Side-chain recognition on a helical face of SEC14-like protein 4

A tryptophan, with its broad indole ring, marked one side of the site studied here on SEC14-like protein 4 from Entomobryomorpha. Tyrosines, aliphatic side chains, two basic residues and a short loop made up much of the rest. The binder was a 78-residue helical minibinder.

Target sequence: MAVDPKEAEALAKFRDVMGDLYQDDDTLLRFLRAREGDIPKAEEMLRKSLEWRKENNVSSYVNWKPPTVIAEDFRFNYLGLDKNGYAVMFLPIGRWCIREKIEKGHKDDAWLFRFHLLETFIHHVEQSTQKQFVIILDLSECSYKKVAHYETIQLLLAAFRDFEANYPERLRAAYVIKAPWVFSYVYAFIKPLLSGHTLSKVKIFDDDETKWRPVLVEGTPDDVLAKMY

Starting binder: MYTEREKKLIEVFMKFLRAHLRMNFGKDPSDEYLEEIAKKHLEKMSADELIEKLIEPAKELEEIEEYREILEELRALQ

All structures and outcomes here were computed, and no affinity was measured. Each variant was made from the running best and compared with it. Substitutions always refer to the binder, and the residues they contacted belong to the target.

The first variant, N24S, replaced an asparagine in helix 1 that lay against the target's Ala148 and hydrogen-bonded to the backbone of His149. The predicted effect was positive, and the variant became the running best. Ser24 bonded to the backbone of Val147 instead, while the binder's Met23 gained a main-chain hydrogen bond with Tyr150. The shorter side chain probably let the two backbones settle together.

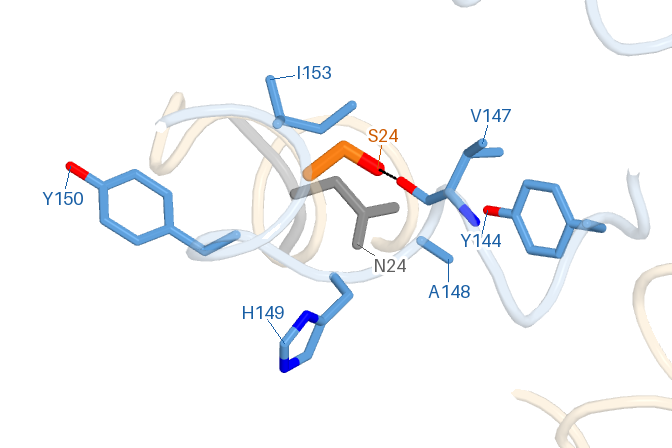
N24S near the target's Val147, Ala148, His149 and Tyr150, with the old side chain in gray, the new one in orange and target residues in blue. Only one of the repeated predictions is pictured each time, with dashes for its possible hydrogen bonds; the description keeps to bonds found in a majority of the models.

L50V/P57L altered helix 3, where Leu50 touched Trp181 and Pro57 touched Tyr144 and Val182. The pair was predicted to be tolerated, without displacing the running best. Val50 fell short of the tryptophan, but Leu57 now reached it, so loss and gain may have balanced.

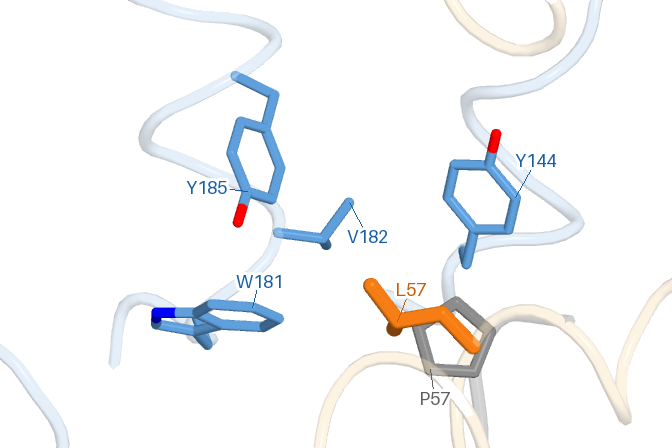
P57L beside the target's Tyr144, Trp181 and Val182.

F13A/H41N removed two rings: Phe13 in helix 1 rested on Tyr185, and His41 in helix 2 packed against Trp181 and Tyr185 and hydrogen-bonded to the latter. The prediction was essentially unchanged. Ala13 made no lasting contact and Asn41 kept only the hydrogen bond, suggesting that the packing of these rings was dispensable.

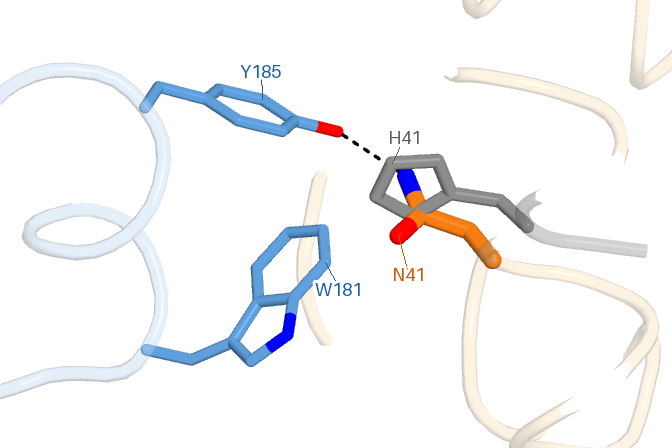
H41N with the target's Trp181 and Tyr185.

In H20V/L61W, the outgoing histidine in helix 1 packed on and hydrogen-bonded to Tyr144, and the leucine in helix 3 met Tyr144 and Lys145. This combination was predicted to be severely damaging. Val20 only grazed Val186, Trp61 lay on Tyr144 and Ala148, and the binder's Tyr67 lost its hold on Tyr144. Either the shrinkage at 20 or the bulk at 61 could have disturbed the fit around that tyrosine.

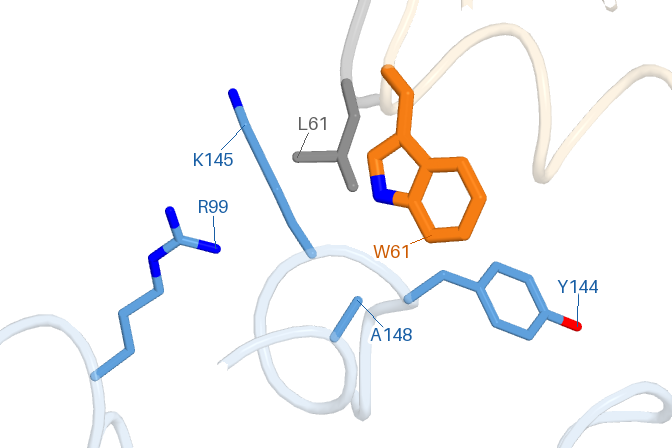
L61W among the target's Arg99, Tyr144, Lys145 and Ala148.

S24Y/L61F put aromatic rings in place of the serine bonded to the Val147 backbone and the leucine against Tyr144 and Lys145. The predicted effect was strongly negative. No reliable binding arrangement emerged, so crowding was only a guess at the cause.

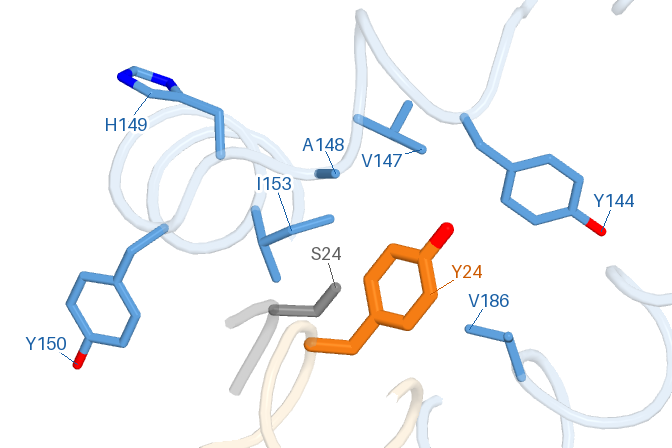
S24Y with the target's Val147, Ala148, His149 and Ile153.

S24D/H41F exchanged the same serine, along with the histidine that touched Trp181 and bonded to Tyr185. A large predicted loss followed. Asp24 contacted Ala148 and Ile153 and bonded to the His149 backbone, much as asparagine had. Phe41 packed on Trp181, Ser184 and Tyr185 without a hydrogen bond, and the binder's His20 lost its bond to Tyr144. A carboxylate in nonpolar surroundings may have been costly, though the substitutions were not tested apart.

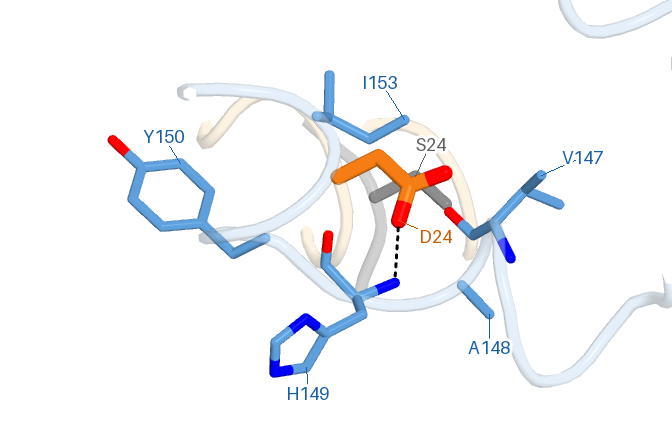
S24D near the target's Val147, Ala148, His149 and Ile153.

H20F/I37K replaced the histidine on Tyr144 and a helix 2 isoleucine with no stable target contact. The pair was predicted to be advantageous and was carried forward. Phe20 nestled among Val147, Ala148, Val182 and Val186, while Lys37 lay against Tyr185. A nonpolar ring plausibly suited that hydrophobic hollow better than imidazole, although the lysine may also have contributed.

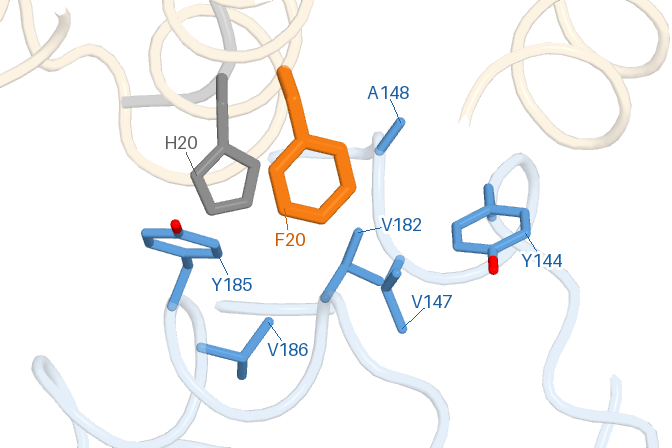
H20F among the target's Tyr144, Val147, Ala148, Val182 and Val186.

L17T/E60V changed Leu17, which rested on Tyr185, and Glu60 in helix 3, which touched Ser143 and Tyr144 and hydrogen-bonded to the backbone of Tyr144 and Lys145. The predicted effect was sharply negative. Thr17 lost touch with the target, and Val60 merely packed on Lys145. Valine cannot accept hydrogen bonds as a carboxylate does, a likely cost alongside the lost leucine contact.

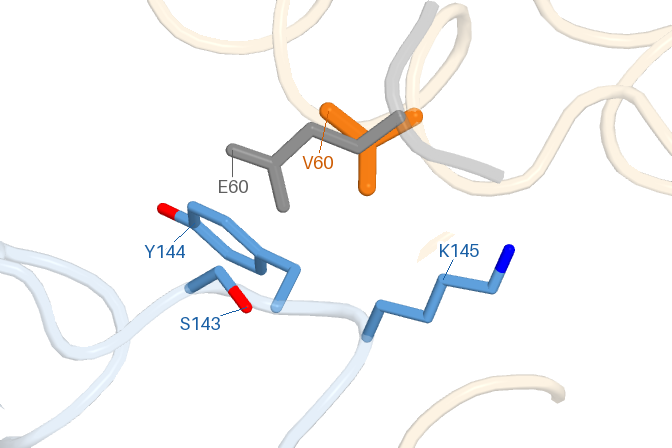
E60V beside the target's Ser143, Tyr144 and Lys145.

L17M/L61Y substituted the leucines that met Tyr185 and Lys145, respectively. This variant was predicted to be damaging. Yet Met17 reached both Trp181 and Tyr185, and Tyr61 packed on Tyr144, Lys145 and Ala148 while bonding to Arg99 and the Ala148 backbone. These richer contacts did not explain the decline.

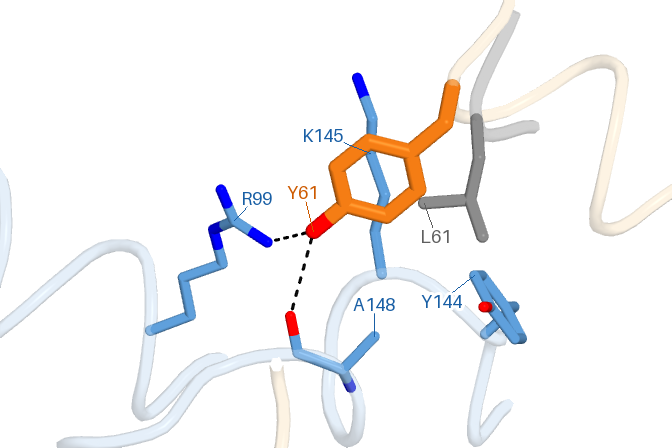
L61Y with the target's Arg99, Tyr144, Lys145 and Ala148.

F20E/K37I placed an acid at the position facing the valine-lined hollow and restored isoleucine where lysine had touched Tyr185. The modelled interface suffered greatly. Glu20 packed on and bonded to Tyr144 but left the hollow vacant, and Ile37 made no lasting contact. A hydrogen bond was apparently poor compensation for the lost packing.

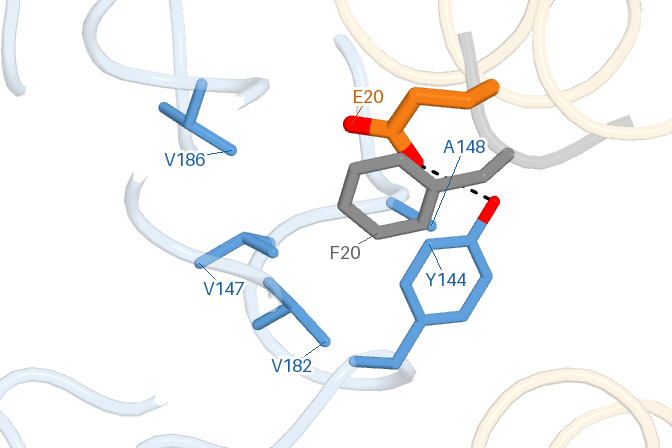
F20E near the target's Tyr144, Val147, Val182 and Val186.

S24Y/P57I enlarged the serine bonded to Val147 and the proline lying on Tyr144. The prediction marked this pair as highly damaging. Tyr24 sat against Ala148 and His149 without the backbone bond, and Ile57 touched Tyr144, Trp181 and Val182. The binder's Phe20 lost Val147, and its Met23 lost Ala148. Since leucine at 57 had been tolerated in an earlier pair, the tyrosine was the likelier culprit, perhaps wedging helix 1 away from the loop.

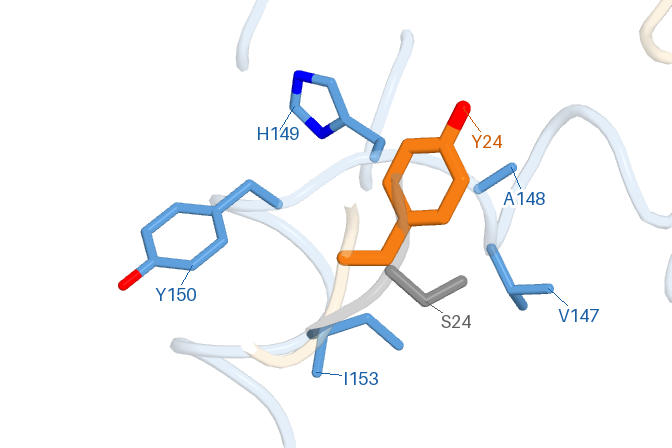
S24Y beside the target's Val147, Ala148 and His149.

F20V/F25Y altered two phenylalanines of helix 1, one in the hollow and the other against Ile153, Val186 and Phe189. Here the predicted effect was negative and large. Val20 made no persistent contact, and Tyr25 kept Ile153 and Phe189 but lost Val186. Valine was probably too short, and the added hydroxyl may have been ill suited to a hydrocarbon patch.

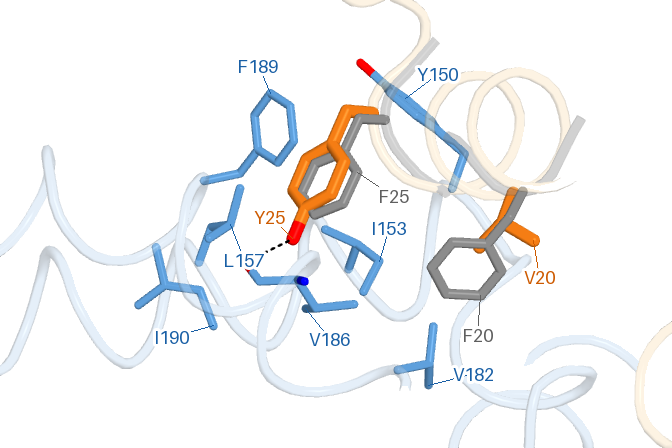
F25Y and F20V with the target's Ile153, Leu157, Val182, Val186 and Phe189.

S24G removed the side chain that bonded to the Val147 backbone. On its own, this substitution was predicted to be damaging. Gly24 only brushed residues 147 to 150 and Ile153. Smallness alone was thus insufficient: serine probably helped through its hydroxyl, and glycine may also have loosened the helix.

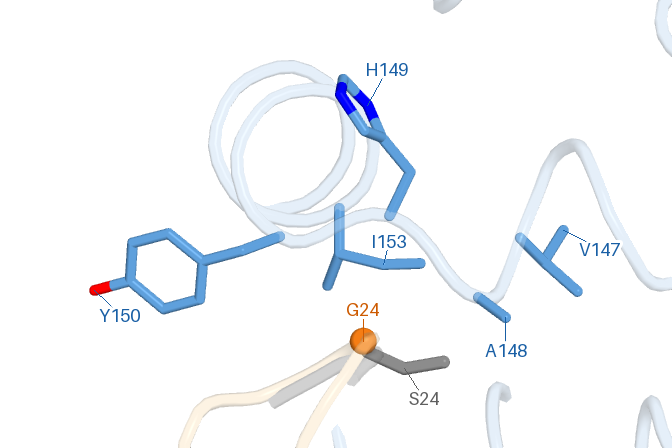
S24G near the target's Val147, Ala148, His149, Tyr150 and Ile153.

K53I/E63D replaced a helix 3 lysine that scarcely reached Trp181 and a loop glutamate that formed a salt bridge with Lys145. The predicted effect was neutral, and the running best stood. Ile53 packed on the tryptophan, while the shorter Asp63 lost the bridge. Either both interactions were minor or their effects cancelled.

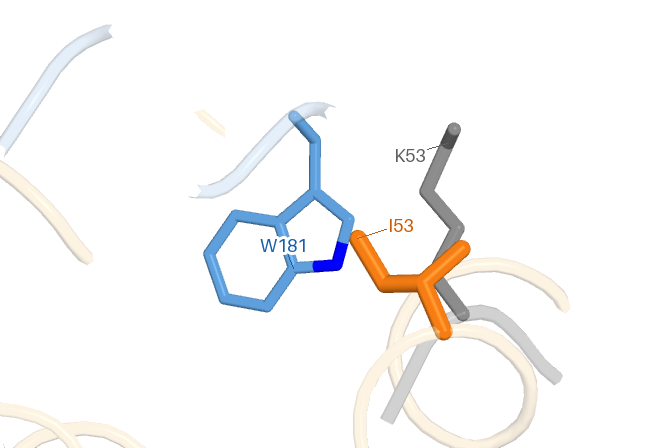
K53I against the target's Trp181.

F20Y/P57K added a hydroxyl to the ring in the hollow and put lysine in place of the proline on Tyr144. The combination was predicted to be very damaging. Tyr20 touched Tyr144, Val147 and Ala148 but no longer Val182 or Val186, and Lys57 stayed on Tyr144. The hydroxyl may have turned the ring away from those valines, though a charge at 57 could share the blame.

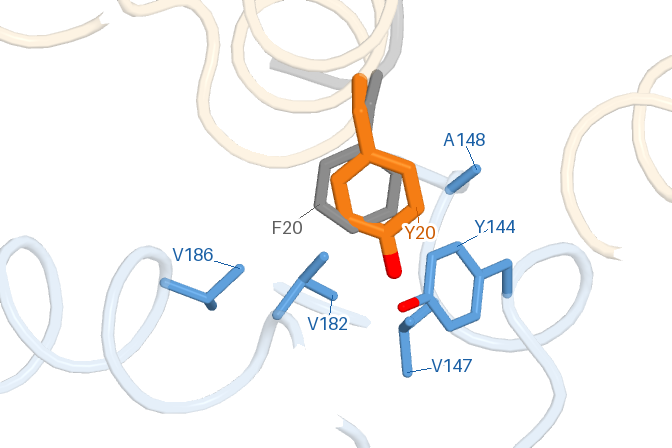
F20Y among the target's Tyr144, Val147, Ala148, Val182 and Val186.

F13E/L17M changed Phe13, by now against Trp181, and Leu17, against Tyr185. Both together were predicted to be tolerated, with no gain to carry forward. Glu13 hydrogen-bonded to Tyr185, and Met17 preserved the packing on it. Methionine seemed an adequate stand-in for leucine, which pointed to Tyr61 as the problem in L17M/L61Y.

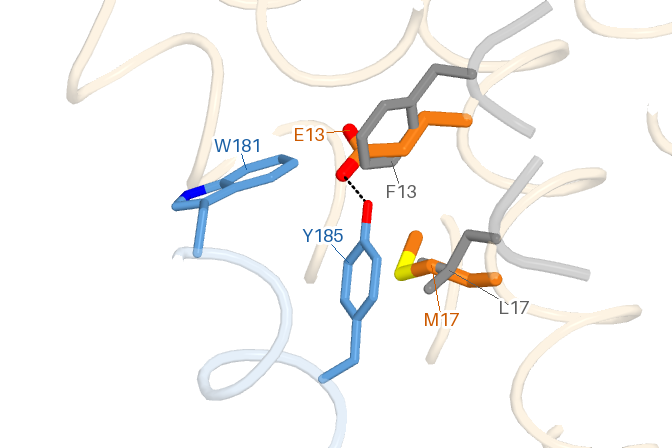
F13E and L17M with the target's Trp181 and Tyr185.

M23R/L61E introduced opposite charges, replacing a helix 1 methionine that touched Ala148 and shared a main-chain bond with Tyr150, and the leucine against Lys145. The predicted effect was positive, making this the new running best. Glu61 formed a salt bridge with Arg99 and packed on Tyr144 and Lys145. Arg23 kept the methionine's contacts and added a bond to the Ala148 backbone, although it lay close to the like-charged Arg99. The binder's Glu63 lost its bridge to Lys145. An acid between two basic target residues plausibly helped, and may have offset the repulsion, but neither substitution was isolated.

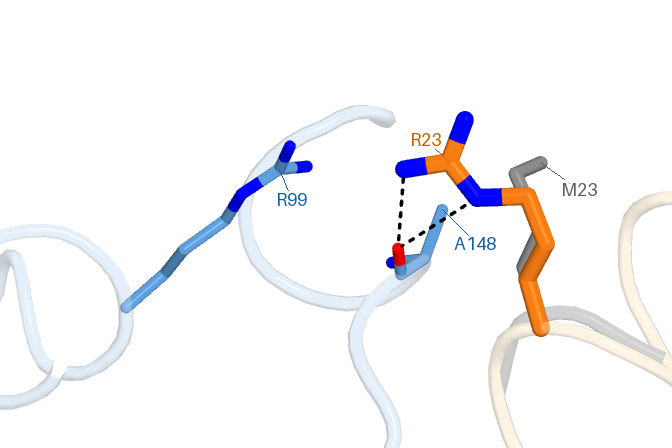
M23R near the target's Arg99 and Ala148.

This variant was the best overall, carrying H20F, M23R, N24S, I37K and L61E. Its interface was modelled with confidence and predicted to be far better than that of the starting binder.

Final binder: MYTEREKKLIEVFMKFLRAFLRRSFGKDPSDEYLEEKAKKHLEKMSADELIEKLIEPAKEEEEIEEYREILEELRALQ

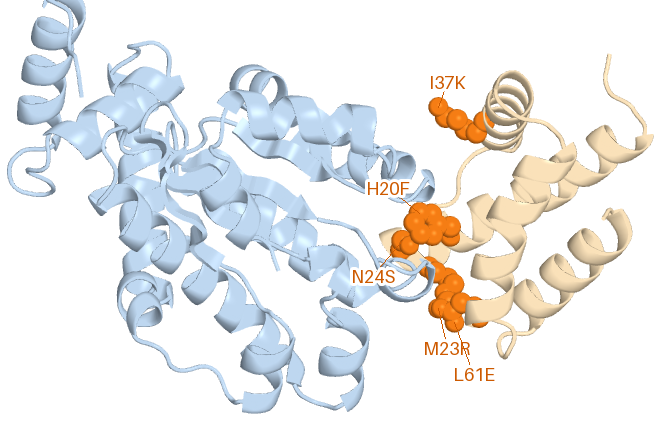
The whole final complex, with the target in pale blue, the binder in pale orange and side chains that differ from the start as orange spheres.

The predictions favored a hydrophobic core bordered by precise polar contacts. The core used phenylalanine at binder position 20, against the target's Tyr144, Val147, Ala148, Tyr185 and Val186, phenylalanine at 25, against Ile153, Leu157 and Phe189, and leucine or methionine at 17, on Tyr185. At the border they favored serine at 24 for the Val147 backbone, glutamate at 60 for the backbone of Tyr144 and Lys145, and glutamate at 61 for Arg99, accompanied by Arg23 and Lys37. Positions 13, 50, 53 and 63 appeared more forgiving. Variants with valine, glutamate or tyrosine at 20, glycine, aspartate or tyrosine at 24, or an aromatic ring at 61 were all disfavored, although only the glycine was tested alone.